# A nanobody against the Kringle domain of human Kremen protein 1

The starting design is a nanobody that rests its CDR2 and CDR3 loops against the Kringle domain of human Kremen protein 1.

Target sequence: ECFTANGADYRGTQNWTALQGGKPCLFWNETFQHPYNTLKYPNGEGGLGEHNYCRNPDGDVSPWCYVAEHEDGVYWKYCEIPAC

Starting design: DVQLVESGGGLVQPGGSLRLSCAASGFTLSTYLMGWFRQAPGKEREFIGAISKNRNITWYAYSEKGRFTISRDNSKNTLYLQMNSLRPEDTAVYYCAASSGHSLLEKYYDYWGQGTLVTVSS

This is the structural model for those sequences.
């Protein structure tokens, strides 16, 4: 699946940040330490839900997701999603 | 050369109002998650509230209970904190902060201002 513009309307099912060197996305219904989660947005706002698909709920330049934070301190990444 | 500069602090009587400004340079403020924090003497820095990238989604700490309002003016690249019904316990150094990420936790803010002192006293 692909998106147009900045991907705010992206509702596809990509759940990894990239094909090469990517990370699996965390589920939006499990990232309660961060502001974008299904408790704060229970009505599907921004395309959030009980899934780990890349989304763009805050109008950033591209869809993104939270990732497991390891020793490198990285806790989110933009997703590499083909544009249409 | 990213910089955040707070202003508007000062002495105000209990019950009064004050608006703080946070001028950003070296980046476009609307593309960052912006937060306000404060630190009272002898206490740890605490979160006051934040405003989302590009949209006007706001989050506030429960302790302010609707007395504070965060806004921004993208044409001036400036963040604001409107504080009403001020109390002596609001006395603190107030900081603005910017995050390129997607979290409100203090450790994820990349840039911080130097702070502006607000004193609430009769």
């Amino acid at each position: 699946e692909c998106f147009t513009a900045n991907g705010a309307d992206y509702r596809g099912t990509q759940n990894w940040t990239a094909l090469q060197g990517g990370k699996p996305c965390l589920f939006w219904n499990e990232t309660f330490q961060h502001p974008y989660n299904t408790l704060k947005y229970p009505n599907g706002e921004g395309g959030l839900g009980e899934h780990n698909y890349c989304r763009n709920p805050d109008g950033d330049v591209s869809p993104w997701c939270y990732v497991a934070e390891h020793e490198d301190g990285v806790y989110w990444k933009y997703c590499e999603i083909p544009a249409c | 050369d990213v910089q955040l500069v707070e202003s508007g602090g000062g002495l105000v009587q209990p019950g009064g109002s004050l608006r703080l400004s946070c001028a950003a340079s070296g980046f476009t403020l609307s593309t960052y998650l912006m937060g306000w924090f404060r630190q009272a003497p002898g206490k740890e820095r605490e979160f006051i509230g934040a405003i989302s990238k590009n949209r006007n989604i706001t989050w506030y700490a429960y302790s302010e209970k609707g007395r504070f309002t965060i806004s921004r003016d993208n044409s001036k690249n400036t963040l604001y904190l409107q504080m009403n019904s001020l109390r002596p316990e609001d006395t603190a150094v107030y900081y603005c902060a910017a995050s390129s990420g997607h979290s409100l936790l203090e450790k994820y803010y990349d840039y911080w201002g130097q702070g502006t002192l607000v004193t609430v006293s009769s």

Residues are numbered sequentially along each chain, not by an antibody scheme. In the binder's CDR3, His102 sits in a target pocket lined by aromatic Tyr36, Trp64, Tyr66 and Trp76 and acidic Asp58 and Asp60. CDR2 lies along the target's Pro57–Asp60 loop and reaches Pro35 and Tyr36. Every structure and binding outcome here is computed, and nothing was measured.

Each step applies one or more swaps to the parent, the best design so far.

## The pocket and its rim

Problem: What does His102→Trp in CDR3 do to the starting design?

Solution: The variant is predicted to bind far more weakly and is dropped. Histidine nestles among the target's aromatic rings and hydrogen-bonds to Asp58 and Asp60. With tryptophan, no reliable pose emerges, suggesting that the larger ring cannot reproduce this fit.

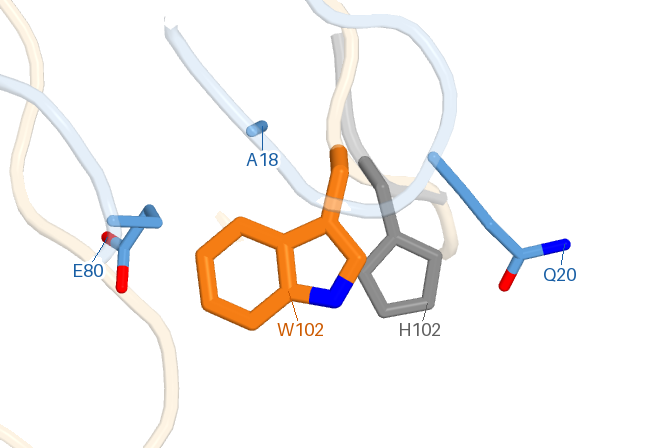
His102→Trp near target Ala18, Gln20 and Glu80, with the old binder laid onto the new pose, the old side chain gray, the new one orange and target residues blue. Throughout, dashed lines are the polar contacts of just the one model drawn; a bond that most other predictions lack is treated as absent in the text.

Problem: How does His102→Lys fare alongside Leu104→Trp, also in CDR3?

Solution: This pair is predicted to bind more weakly, so the parent stays. Lysine keeps the aromatic contacts and forms salt bridges with target Asp58 and Asp60. Trp104 retains leucine's contact with target Pro35, adds Gln33 and His34, and hydrogen-bonds to the Gln33 backbone. CDR2 contacts shift too, with binder Asn54 losing its hydrogen bond. Neither swap can be blamed separately here.

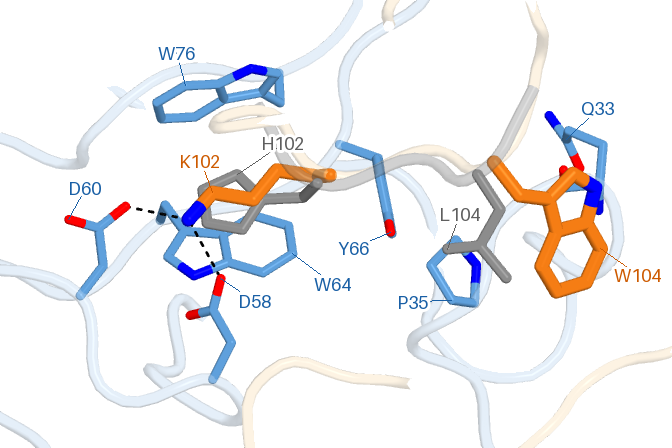
His102→Lys and Leu104→Trp, with target Gln33, Pro35, Asp58, Asp60 and Trp64.

## CDR2 and the acidic loop

Problem: What follows from Asn54→Tyr in CDR2?

Solution: The design is predicted to bind far more tightly and becomes the parent. Asparagine hydrogen-bonds to the backbone of target Gly59, whereas tyrosine lies against Gly59 and Asp60. Glycine leaves its backbone accessible, and covering that surface with a flat ring is probably worth more than the lost bond.

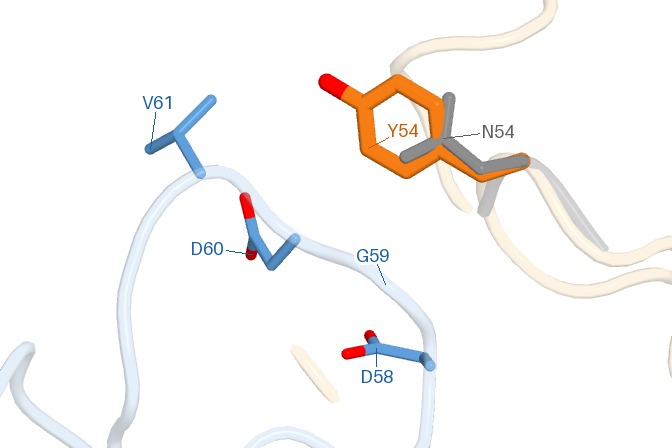
Asn54→Tyr beside target Asp58, Gly59, Asp60 and Val61.

Problem: How does a positive charge there, Tyr54→Arg, compare?

Solution: Weaker binding is predicted, and Tyr54 stays. Arginine forms a salt bridge with target Asp60 but gives up the ring's packing, while binder Arg55 loses its hydrogen bond to the target's Pro57 backbone. Matching the loop's charge apparently does not repay those losses.

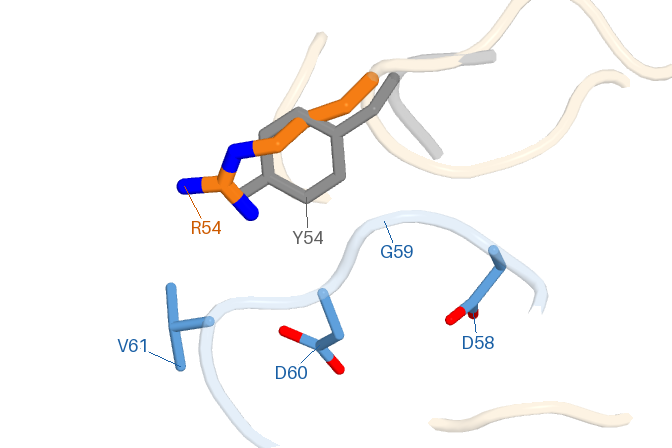
Tyr54→Arg beside target Gly59 and Asp60.

Problem: What if Tyr54→Arg comes with Ser100→Asn in CDR3?

Solution: This variant is also predicted to bind more weakly and is set aside. Arg54 now hydrogen-bonds to the target's Gly59 backbone, again without tyrosine's packing. Binder position 100 only grazes target Trp76 with either side chain. Given the previous step, the missing ring is the likelier cause.

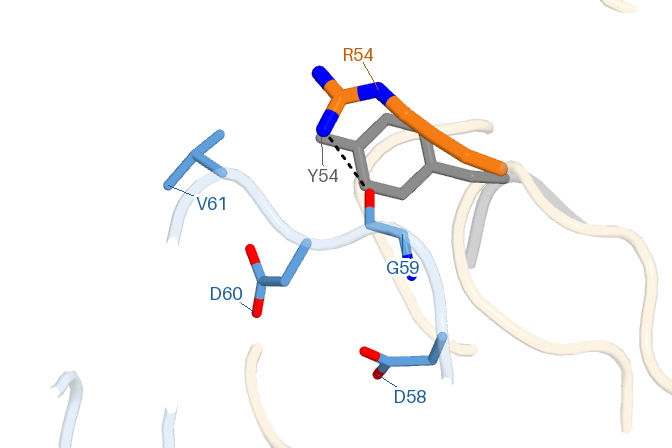
Tyr54→Arg with the target's Asp58–Val61 stretch.

## The aromatic face

Problem: What comes of combining Trp59→Phe in CDR2 with His102→Lys?

Solution: Predicted binding is far weaker, so neither swap is kept. In the parent, Trp59 covers target Pro35 and Tyr36 while His102 fills the pocket. The variant cannot be placed with confidence. A smaller ring and a flexible pocket residue may both contribute, but this step does not separate them.

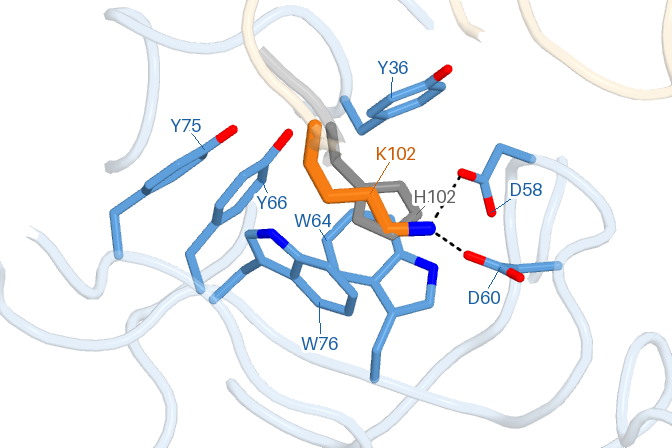
His102→Lys with target Tyr36, Asp58, Asp60, Trp64 and Trp76.

## Beside the contact surface

Problem: What is the effect of Tyr109→Phe, which removes a hydroxyl from CDR3?

Solution: The variant is predicted to bind about as tightly as the parent, which stays. Neither ring touches the target steadily, so the hydroxyl seems to matter little. Elsewhere, binder Tyr54 gains target Val61, Tyr108 gains target His34, and Lys53 stops packing against target Asp60.

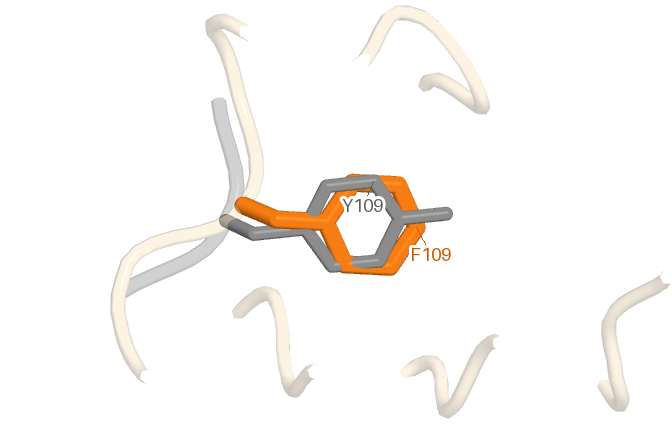
Tyr109→Phe, with no target residue close enough to draw.

Problem: How does Tyr32→Leu in CDR1 fare?

Solution: Predicted binding is essentially unchanged, and Tyr32 remains. Neither side chain makes lasting contact with the target, which probably explains why the ring can go without cost.

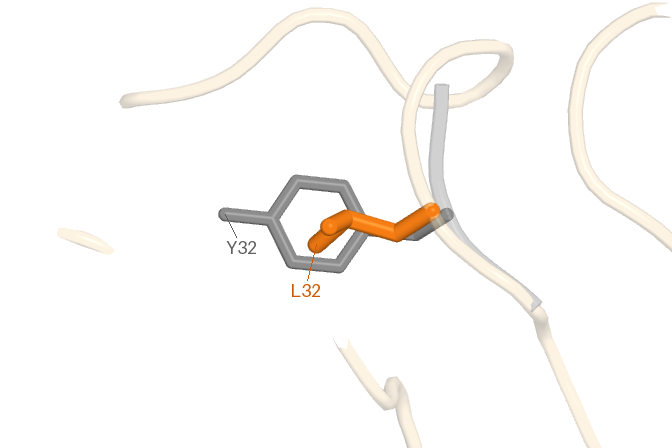
Tyr32→Leu, with no target residue in drawing range.

## CDR3 against target His34 and Tyr75

Problem: What happens with Ser103→Asn?

Solution: The design is predicted to bind far more weakly and is discarded. Serine fits against target His34 and Tyr75, hydrogen-bonding to His34 and, through its own backbone, to Tyr75. Asparagine yields no dependable pose. Although also polar, it is plausibly too large for this space.

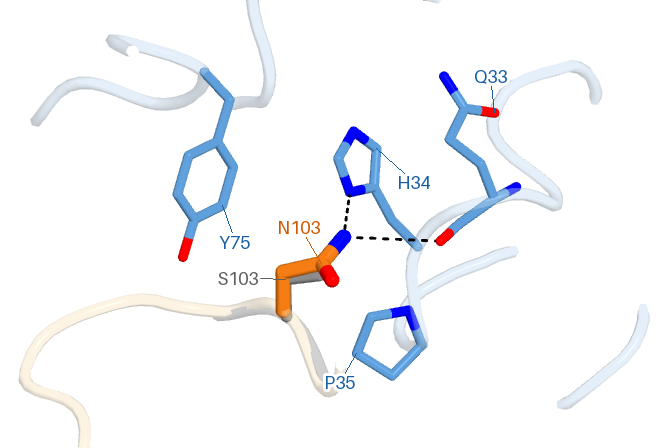
Ser103→Asn with target Gln33, His34, Pro35 and Tyr75.

Problem: Farther along CDR3, what does Tyr108→Leu do?

Solution: Binding is predicted to stay about level, and the parent is retained. Tyrosine touches target Glu69 and Tyr75 and hydrogen-bonds to Glu69, while leucine keeps only Tyr75. The Glu69 bond may be worth little, or changes elsewhere may offset its loss, such as a new hydrogen bond from binder Trp59 to target Tyr41.

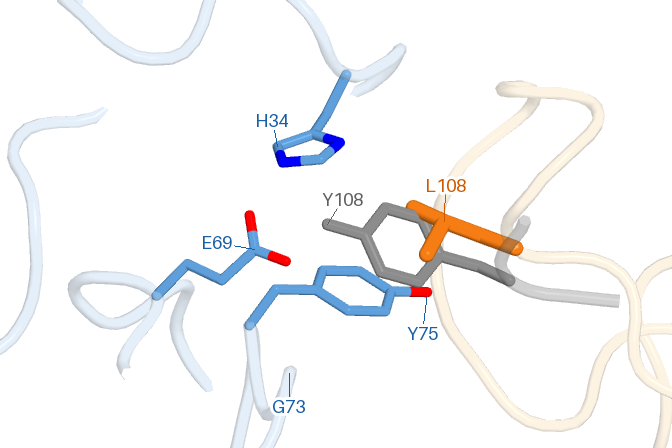
Tyr108→Leu with target His34, Glu69, Gly73 and Tyr75.

## Target Pro35 and the adjoining pocket

Problem: How does the design respond to Trp59→Ile in CDR2?

Solution: It is predicted to bind far more weakly, so Trp59 stays. Tryptophan spreads over target Pro35 and Tyr36, whereas isoleucine leaves the complex without a convincing pose. Proline and tyrosine pack well against aromatic faces, and a short, branched chain probably cannot replace the broad indole ring.

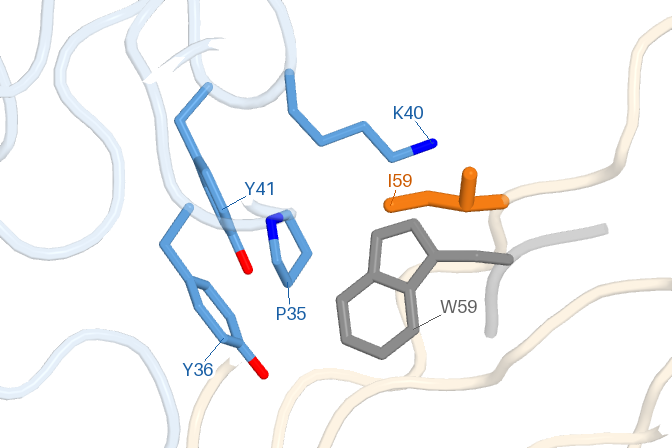
Trp59→Ile with target Pro35, Tyr36, Lys40 and Tyr41.

Problem: What does His102→Lys do on its own?

Solution: Far weaker binding is predicted, and histidine is kept. Lysine forms salt bridges with target Asp58 and Asp60 and still touches Trp64, Tyr66 and Trp76, but loses Tyr36. Binder Ser103 and Arg55 also lose their hydrogen bonds to target His34 and Pro57, respectively. Every Lys102 variant falls behind its parent, suggesting that histidine's compact, hydrogen-bonding ring suits this pocket better than a flexible positive charge.

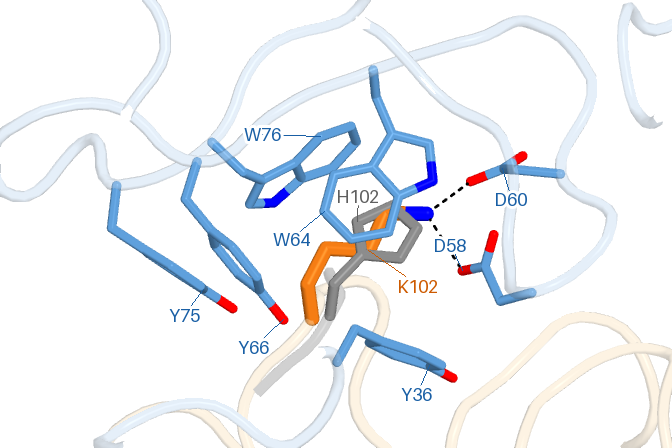
His102→Lys among target Tyr36, Asp58, Asp60, Trp64, Tyr66 and Trp76.

## The flanks of CDR2 and CDR3

Problem: What results from Asn56→Gly in CDR2?

Solution: The variant is predicted to bind more tightly and becomes the parent. Neither residue contacts the target steadily. Nearby, however, binder Arg55 gains a backbone-to-backbone hydrogen bond with target Asp58, and Trp59 hydrogen-bonds to target Tyr41. Glycine allows unusual backbone angles and may let the loop settle more comfortably.

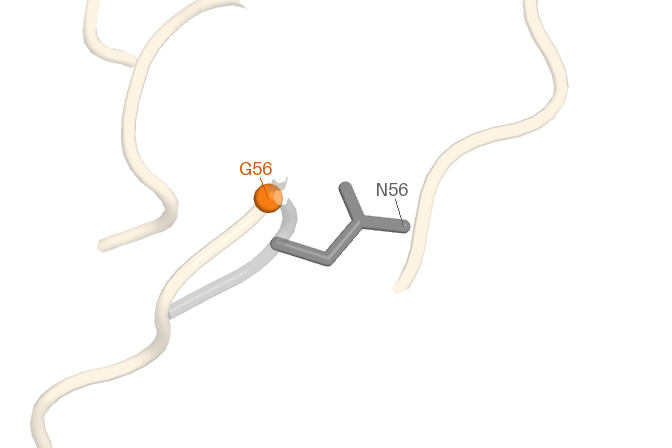
Asn56→Gly, with no target residue near enough to show.

Problem: How do Leu104→Tyr and Lys107→Arg fare together in CDR3?

Solution: The design is predicted to bind slightly more tightly, and both swaps are kept. Tyr104 rests on target Pro35, as leucine does. Lys107 only brushes target Glu69, while arginine's broader charged group forms a salt bridge with it. Binder Leu105 gains target Gln33, and His102 loses target Tyr36. The salt bridge is a plausible contributor, but neither swap is tested alone.

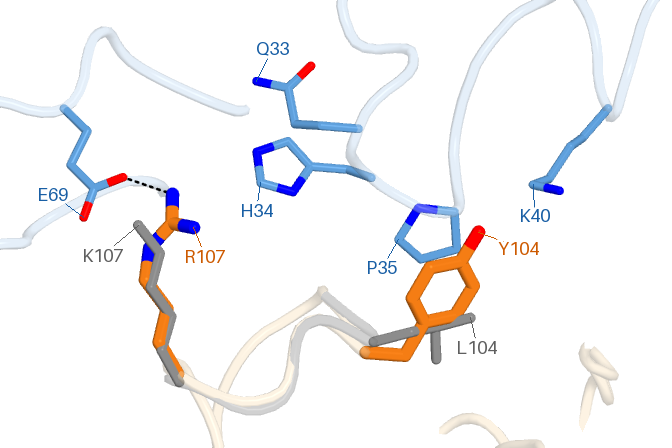
Leu104→Tyr and Lys107→Arg with target Gln33, His34, Pro35, Lys40 and Glu69.

## The whole interface

The best design carries Asn54→Tyr, Asn56→Gly, Leu104→Tyr and Lys107→Arg. It is predicted to bind far more tightly than the start, with a confidently modelled interface.

Final design: DVQLVESGGGLVQPGGSLRLSCAASGFTLSTYLMGWFRQAPGKEREFIGAISKYRGITWYAYSEKGRFTISRDNSKNTLYLQMNSLRPEDTAVYYCAASSGHSYLERYYDYWGQGTLVTVSS

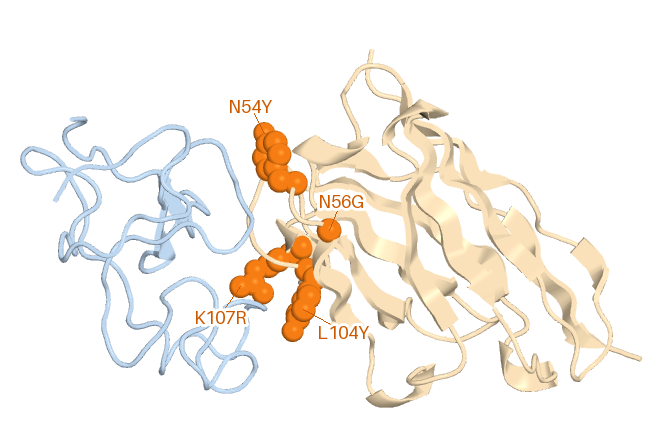
The final complex, with the target pale blue, the binder pale orange and side chains that differ from the start as orange spheres.

The predictions favor a binder with histidine at 102 for the aromatic, acidic pocket, a small serine at 103 against target His34 and Tyr75, and a broad tryptophan at 59 over target Pro35 and Tyr36. They strongly favor tyrosine at 54 against target Gly59 and Asp60, and also prefer a flexible glycine at 56. Binder Tyr104 and Arg107 offer a slight advantage as a pair, while the swaps tried at 32, 108 and 109 make little difference.

They disfavor enlarging binder residues 102 or 103, replacing the ring at 59 with a branched chain, and trading the rings at 54 or 102 for positive charges, even when salt bridges form.